Designing a minibinder against a YchJ-like NTF2-like domain

The binder covers a surface that is part helix and part sheet on its target, the YchJ-like middle NTF2-like domain-containing protein from Flavobacteriales. Aromatic side chains from both parts lie in this site, along with acidic residues on a helix and around a loop.

Target sequence: MNCPCCSGKSYEECCKPYHTGEKHAPTAEALMRSRFSAFAIPNGEYLMETTLPGKRKYHNKQDLQEWGEINEWTKLEIIQTPALNHVEFKAYYTDQDGHPQIHHEFSVFQKMHERWYYVSGEFLN

Starting binder, 87 residues: MIAELERMLEMAARPGFPKFMLYHVVKRFIQRFGSYLSEEELAELKRLNRALDATPEDDPEYFEVKRELREYLMRLIREVIRILRRQ

Modelled complex:
């Protein structure tokens, strides 16, 4: 099975080791890809675990899980990585009503104790 | 159309609904149903959505900005449902 993150690798070789906790994403881009895959599986626990600890109170695991479940995730496109901790991307999905959607975001990440975390994003569309 | 609006309403009703998801629900609502809104209503919804985008989650105003947007969106969704049911 191809990894949902569109890396061209199988899920088992790409994002699954991050989702199971066997490894941690080594870069902000790898974390972003693994989080996209976590929406597509879905895996709300991974999405919460990879959110910066001090920001977790602003998120709800059940809502993240459901957002992944109700949408059909079709493509992730990395637009640019202008700094080690920055990723600009487009996430493509078909919503619950069958309409194609694009989420375009410039995201900020932070590395703490050798692990990358999602911090925040600016919505570009 | 009414079923789509009811699903948006359900999402907006959850206080914990993620910031980026709420932003996208608002954009979709405007795209699909904005023609049912007055110019004033549309401008206010857009203003509230930009305010949420500009408010980091750790800002002391975050929950209030998010609540204000959610409540306004819900009001507008219900208004459009009423319009559609009369047709």
């Amino acid at each position: 099975m191809n990894c949902p993150c569109c890396s061209g690798k199988s899920y088992e070789e790409c994002c699954k080791p991050y989702h199971t906790g066997e490894k941690h994403a080594p870069t902000a881009e790898a974390l972003m890809r693994s989080r996209f895959s976590a929406f597509a599986i879905p895996n709300g626990e991974y999405l919460m675990e990879t959110t910066l600890p001090g920001k977790r109170k602003y998120h709800n695991k059940q809502d993240l899980q459901e957002w992944g479940e109700i949408n059909e995730w079709t493509k992730l496109e990395i637009i640019q990585t202008p700094a080690l901790n920055h990723v600009e991307f487009k996430a493509y999905y078909t919503d619950q009503d069958g309409h194609p959607q694009i989420h375009h975001e410039f995201s900020v990440f932070q590395k703490m104790h050798e692990r990358w975390y999602y911090v925040s994003g600016e919505f570009l569309n | 159309m009414i079923a789509e609006l009811e699903r948006m309403l359900e999402m907006a009703a959850r206080p914990g609904f993620p910031k980026f998801m709420l932003y996208h629900v608002v954009k979709r609502f405007i795209q699909r149903f904005g023609s049912y809104l007055s110019e004033e209503e549309l401008a206010e919804l857009k203003r509230l959505n930009r305010a949420l985008d500009a408010t980091p989650e750790d800002d002391p105003e975050y929950f209030e900005v998010k609540r204000e947007l959610r409540e306004y969106l819900m009001r507008l969704i219900r208004e459009v449902i009423r319009i559609l049911r009369r047709q």

At the start, binder helix 2 rests against the target's F39, W67, H103 and F123. Helix 1 meets the target loop carrying D97, and the loop after helix 3 meets target K55 and Y58. All structures here are computer models, and the effects on binding are predicted from them, not measured. Each round alters the binder's best version so far, called the working design.

Round 1. K66S is expected to leave affinity about the same. Neither lysine nor serine at this helix 4 position keeps a contact with the target. Binder F17 and V25 slip off target W67 while binder H24 gains it, with little apparent net effect. The starting sequence remains the working design.

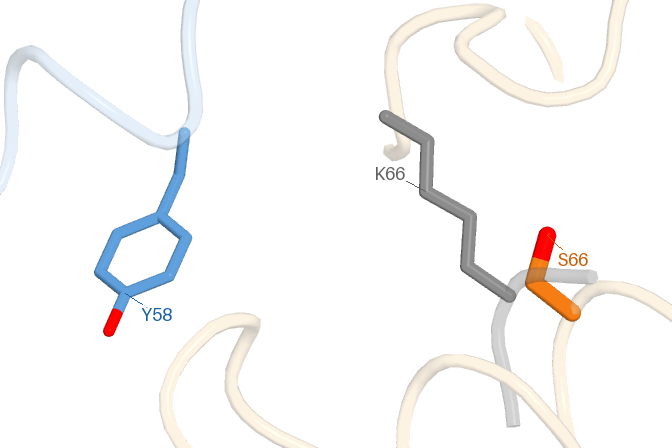
K66S near target Y58, with the old side chain in gray, the new one in orange and the target in blue. Throughout, dashed lines are the polar contacts of just the one model drawn; only those that persist from model to model count as bonds in the text.

Round 2. With R32G/D58L, predicted affinity hardly moves. Glycine in helix 2 gives up the arginine's hydrogen bond to target H99, while the loop leucine keeps the aspartate's contact with target Y58 and adds target K55. A loss and a gain may cancel, or both may be minor. Neither change is kept.

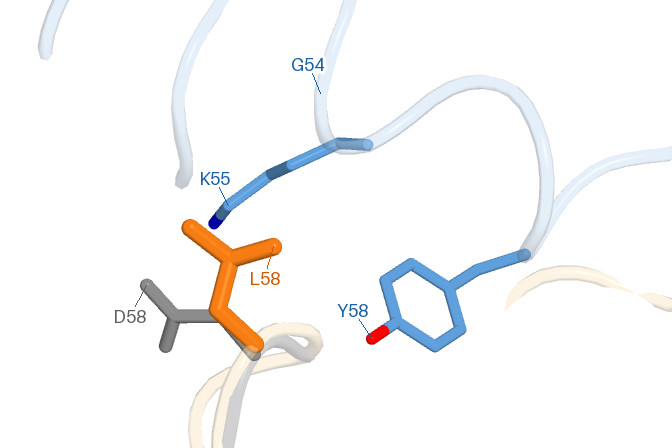
D58L beside target G54, K55 and Y58.

Round 3. Y62N makes no appreciable difference to expected affinity and is set aside. The helix 4 tyrosine leans on target Y58; asparagine does not, and binder F63 loses its hold there too. This suggests that helix 4 contributes little through these contacts.

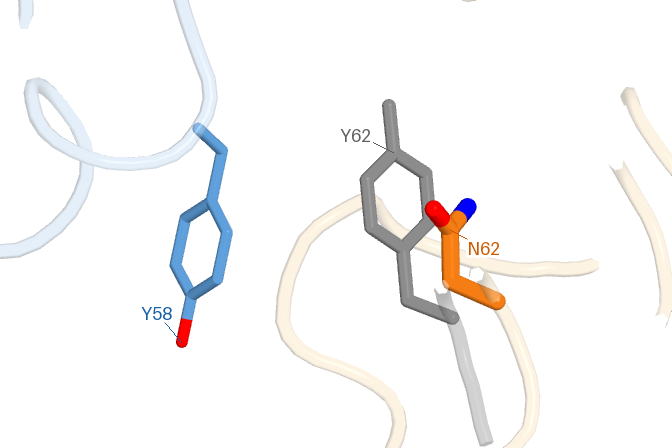
Y62N with target Y58.

Round 4. E4S/D53N is expected to enhance affinity greatly. In helix 1, serine replaces a glutamate that sat close to the like charge of target D97, and it hydrogen bonds to that residue. In helix 3, asparagine touches target F123 and bonds to its backbone, just as aspartate did. Both changes remove a negative charge, and this round alone cannot divide the credit. Both enter the working design.

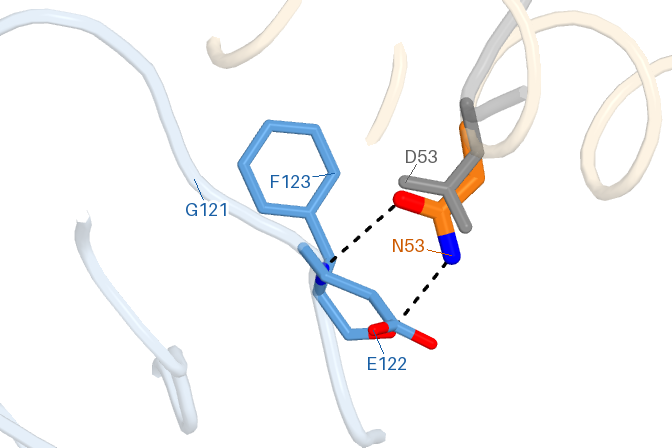
D53N next to target G121, E122 and F123.

Round 5. Reversing one of those changes, S4E, leaves expected affinity essentially level. The hydrogen bond to target D97 gives way to the old pairing of like charges, at no clear cost. The previous gain therefore appears to come from D53N. Its contacts do not show why, though a neutral amide that can donate a hydrogen bond may suit the target backbone better than a carboxylate. The working design retains S4.

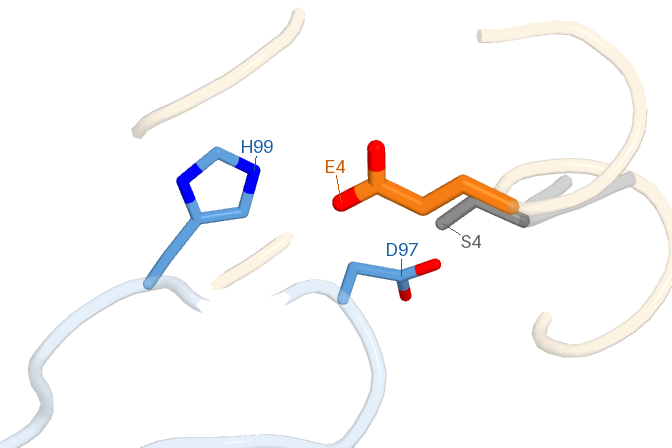
S4E near target D97 and H99.

Round 6. F20I, in helix 2, is expected to reduce affinity. Phenylalanine reaches target F39, L64, W67 and F123. Isoleucine keeps the last two and touches target H103, but loses F39 and L64. The shorter, branched side chain probably fills this aromatic hollow less well than a flat ring, and F20 stays.

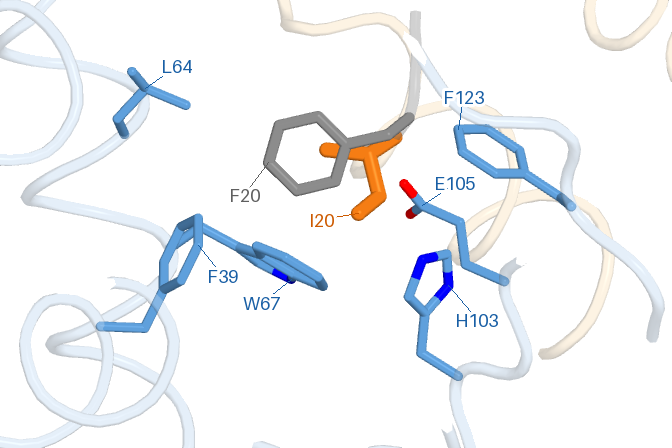
F20I among target F39, L64, W67, H103 and F123.

Round 7. Lower affinity is predicted for K19S. This helix 2 lysine lies against target F123, which serine only grazes. Lysine carries a long hydrocarbon stem beneath its charge, and that stem plausibly supplies useful packing against the ring. The working design keeps K19.

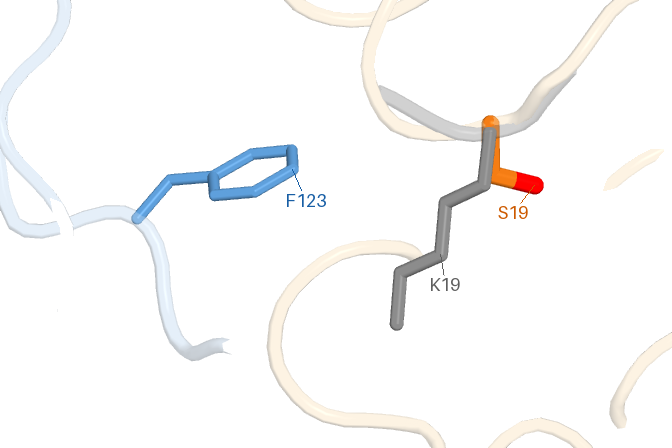
K19S beside target F123.

Round 8. The charge reversal R14E is expected to reduce affinity. From the loop after helix 1, arginine forms salt bridges with target D63 and E66. Glutamate loses both and puts a negative charge near D63, so attraction likely turns into repulsion. The change is dropped.

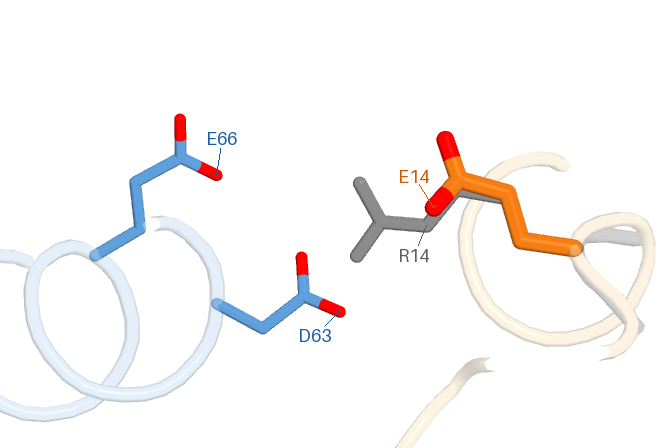
R14E facing target D63 and E66.

Round 9. F17I, in the same loop, brings a large predicted enhancement of affinity and joins the working design. Phenylalanine only brushes target D63 and W67, and isoleucine only brushes D63, so local contacts do not explain the gain. Elsewhere, binder E57 gains a salt bridge with target K55, while some helix 2 contacts lapse. The change may act indirectly, by altering how the binder sits.

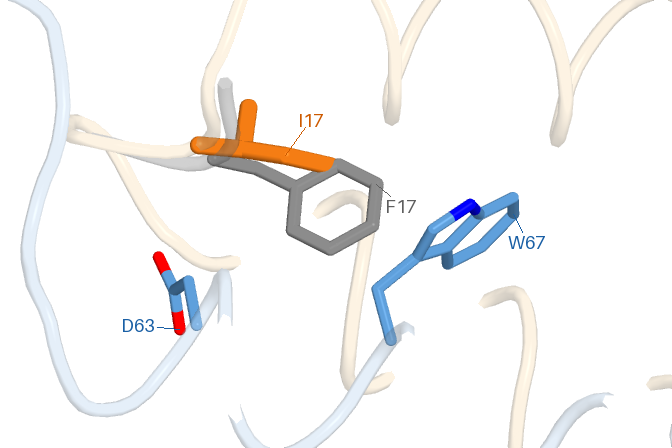
F17I with target D63 and W67.

Round 10. P18Y/M21N is expected to reduce affinity sharply. The loop proline rests on target D63, whereas tyrosine meets target H59. In helix 2, methionine fits against target D63 and W67, which the shorter, polar asparagine scarcely reaches. Binder F20 also loses target F39. Poorer nonpolar packing is a plausible cause, but either change could be responsible, and both are discarded.

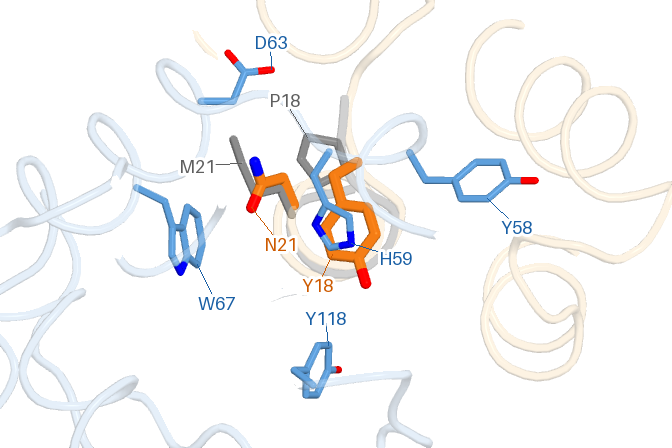
P18Y/M21N amid target Y58, H59, D63 and W67.

Round 11. For E39P, expected affinity is practically unchanged. This helix 3 position has no lasting contact with the target as either glutamate or proline, and the rest of the interface holds steady. Proline often disturbs helices but seems tolerated here. It is not carried forward.

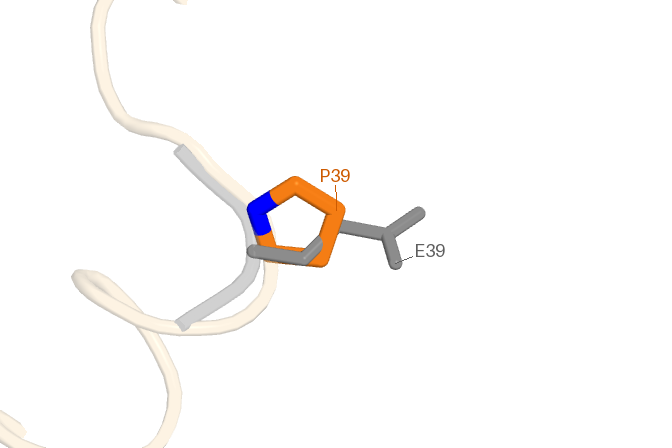
E39P, with no target residue near enough to be drawn.

Round 12. A steep reduction in affinity is predicted for R14Q. Glutamine is polar but uncharged, and it offers no stable contact in place of the salt bridges to target D63 and E66. Since neutral and acidic replacements both fare poorly, lost attraction is the likely common cause. R14 remains.

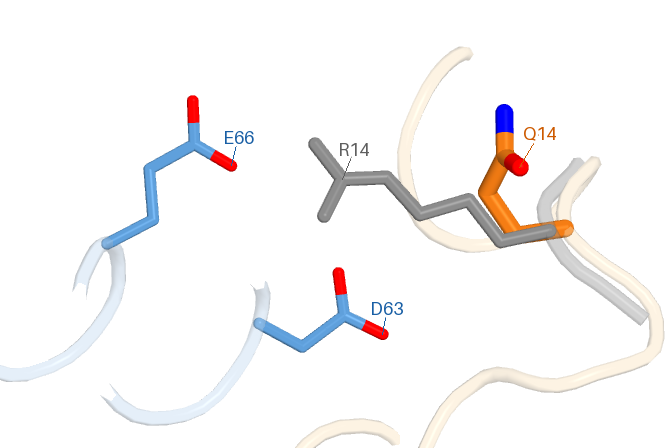
R14Q near target D63 and E66.

Round 13. M21F/N53T is expected to reduce affinity substantially. Phenylalanine keeps the methionine's contact with target W67 but loses target D63. Threonine still touches target F123 but lacks the asparagine's hydrogen bond to its backbone. Either loss could matter, and the pairing prevents us from separating them. Neither change is adopted.

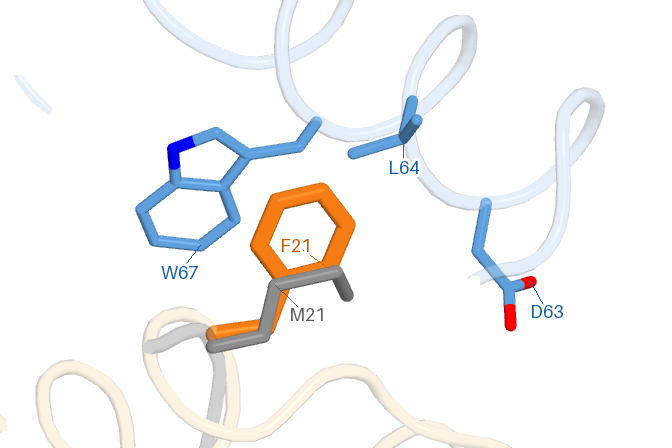
M21F against target D63, L64 and W67.

Round 14. R14K lowers predicted affinity. Lysine preserves the positive charge and the salt bridge to target D63, but not the one to target E66. Charge alone thus seems insufficient: arginine's broad guanidinium group can engage both acids at once. The working design keeps its arginine.

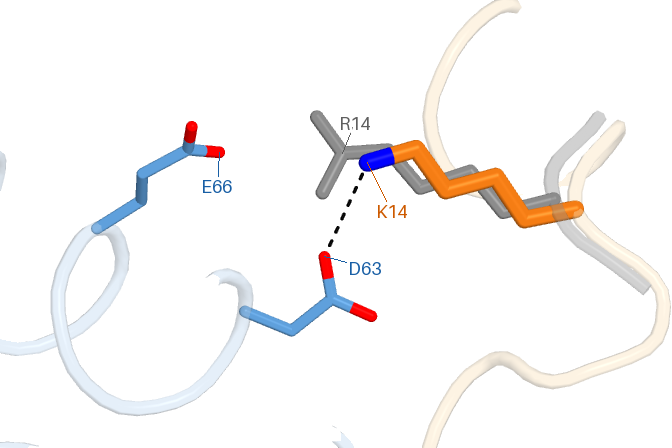
R14K alongside target D63 and E66.

Round 15. With M21Y, affinity is expected to fall a long way. Tyrosine retains the methionine's contacts with target D63 and W67, adds target I70 and hydrogen bonds to target E66. Yet binder F20 comes away from target F39, so the bulky ring may unsettle its neighbor. Extra contacts need not make a better interface, and M21 stays.

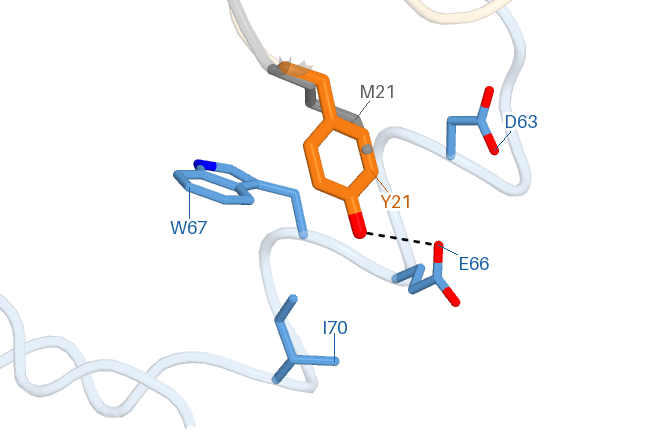
M21Y among target D63, E66, W67 and I70.

Round 16. H24N, in helix 2, is expected to enhance affinity and is kept. Like histidine, asparagine rests on target W67 and hydrogen bonds to target H103, although the bond to target Y93 is lost. Nearby, binder K27 gains a hydrogen bond to the backbone of target I102. The smaller side chain may let the helix settle more comfortably against the strand.

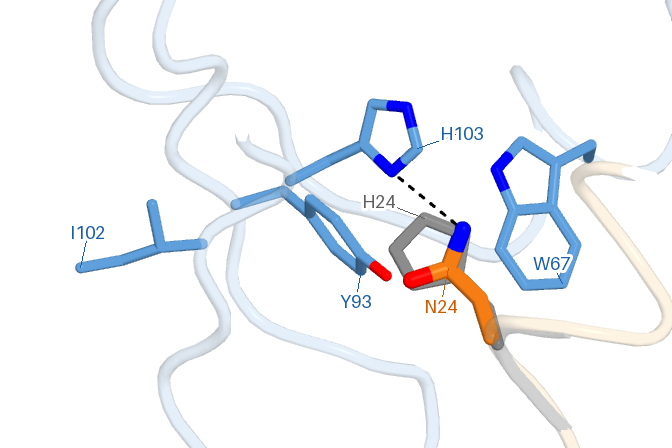
H24N with target W67, Y93, I102 and H103.

The best design overall carries E4S/F17I/H24N/D53N. Its interface is modelled with confidence, and its predicted affinity is far above that of the start.

Final sequence: MIASLERMLEMAARPGIPKFMLYNVVKRFIQRFGSYLSEEELAELKRLNRALNATPEDDPEYFEVKRELREYLMRLIREVIRILRRQ

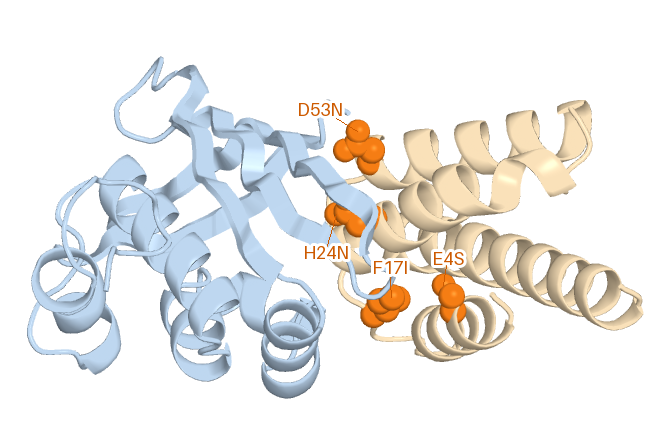
The final complex, with the target in pale blue, the binder in pale orange and the side chains that differ from the start as orange spheres.

Against this target, the predictions favor a binder whose helix 2 fits the aromatic surface closely. That means a phenylalanine at 20 reaching target F39, L64, W67 and F123, a flexible methionine at 21 against target D63 and W67, and a long side chain such as lysine at 19 on target F123. Around this core they favor arginine at 14 to bridge target D63 and E66, asparagine at 24 to bond with target H103, and asparagine at 53 to bond with the backbone of target F123. Isoleucine is preferred to phenylalanine at binder position 17, for reasons the contacts leave open.

The predictions argue against removing or reversing the charge at binder position 14, or even supplying it with lysine. They also disfavor shrinking 19 or 20 and placing tyrosine at 21; asparagine and phenylalanine at 21 are suspect too, though tested only alongside other changes. Binder positions 4, 39, 62 and 66, and the pair 32 and 58, appear tolerant of the replacements tried.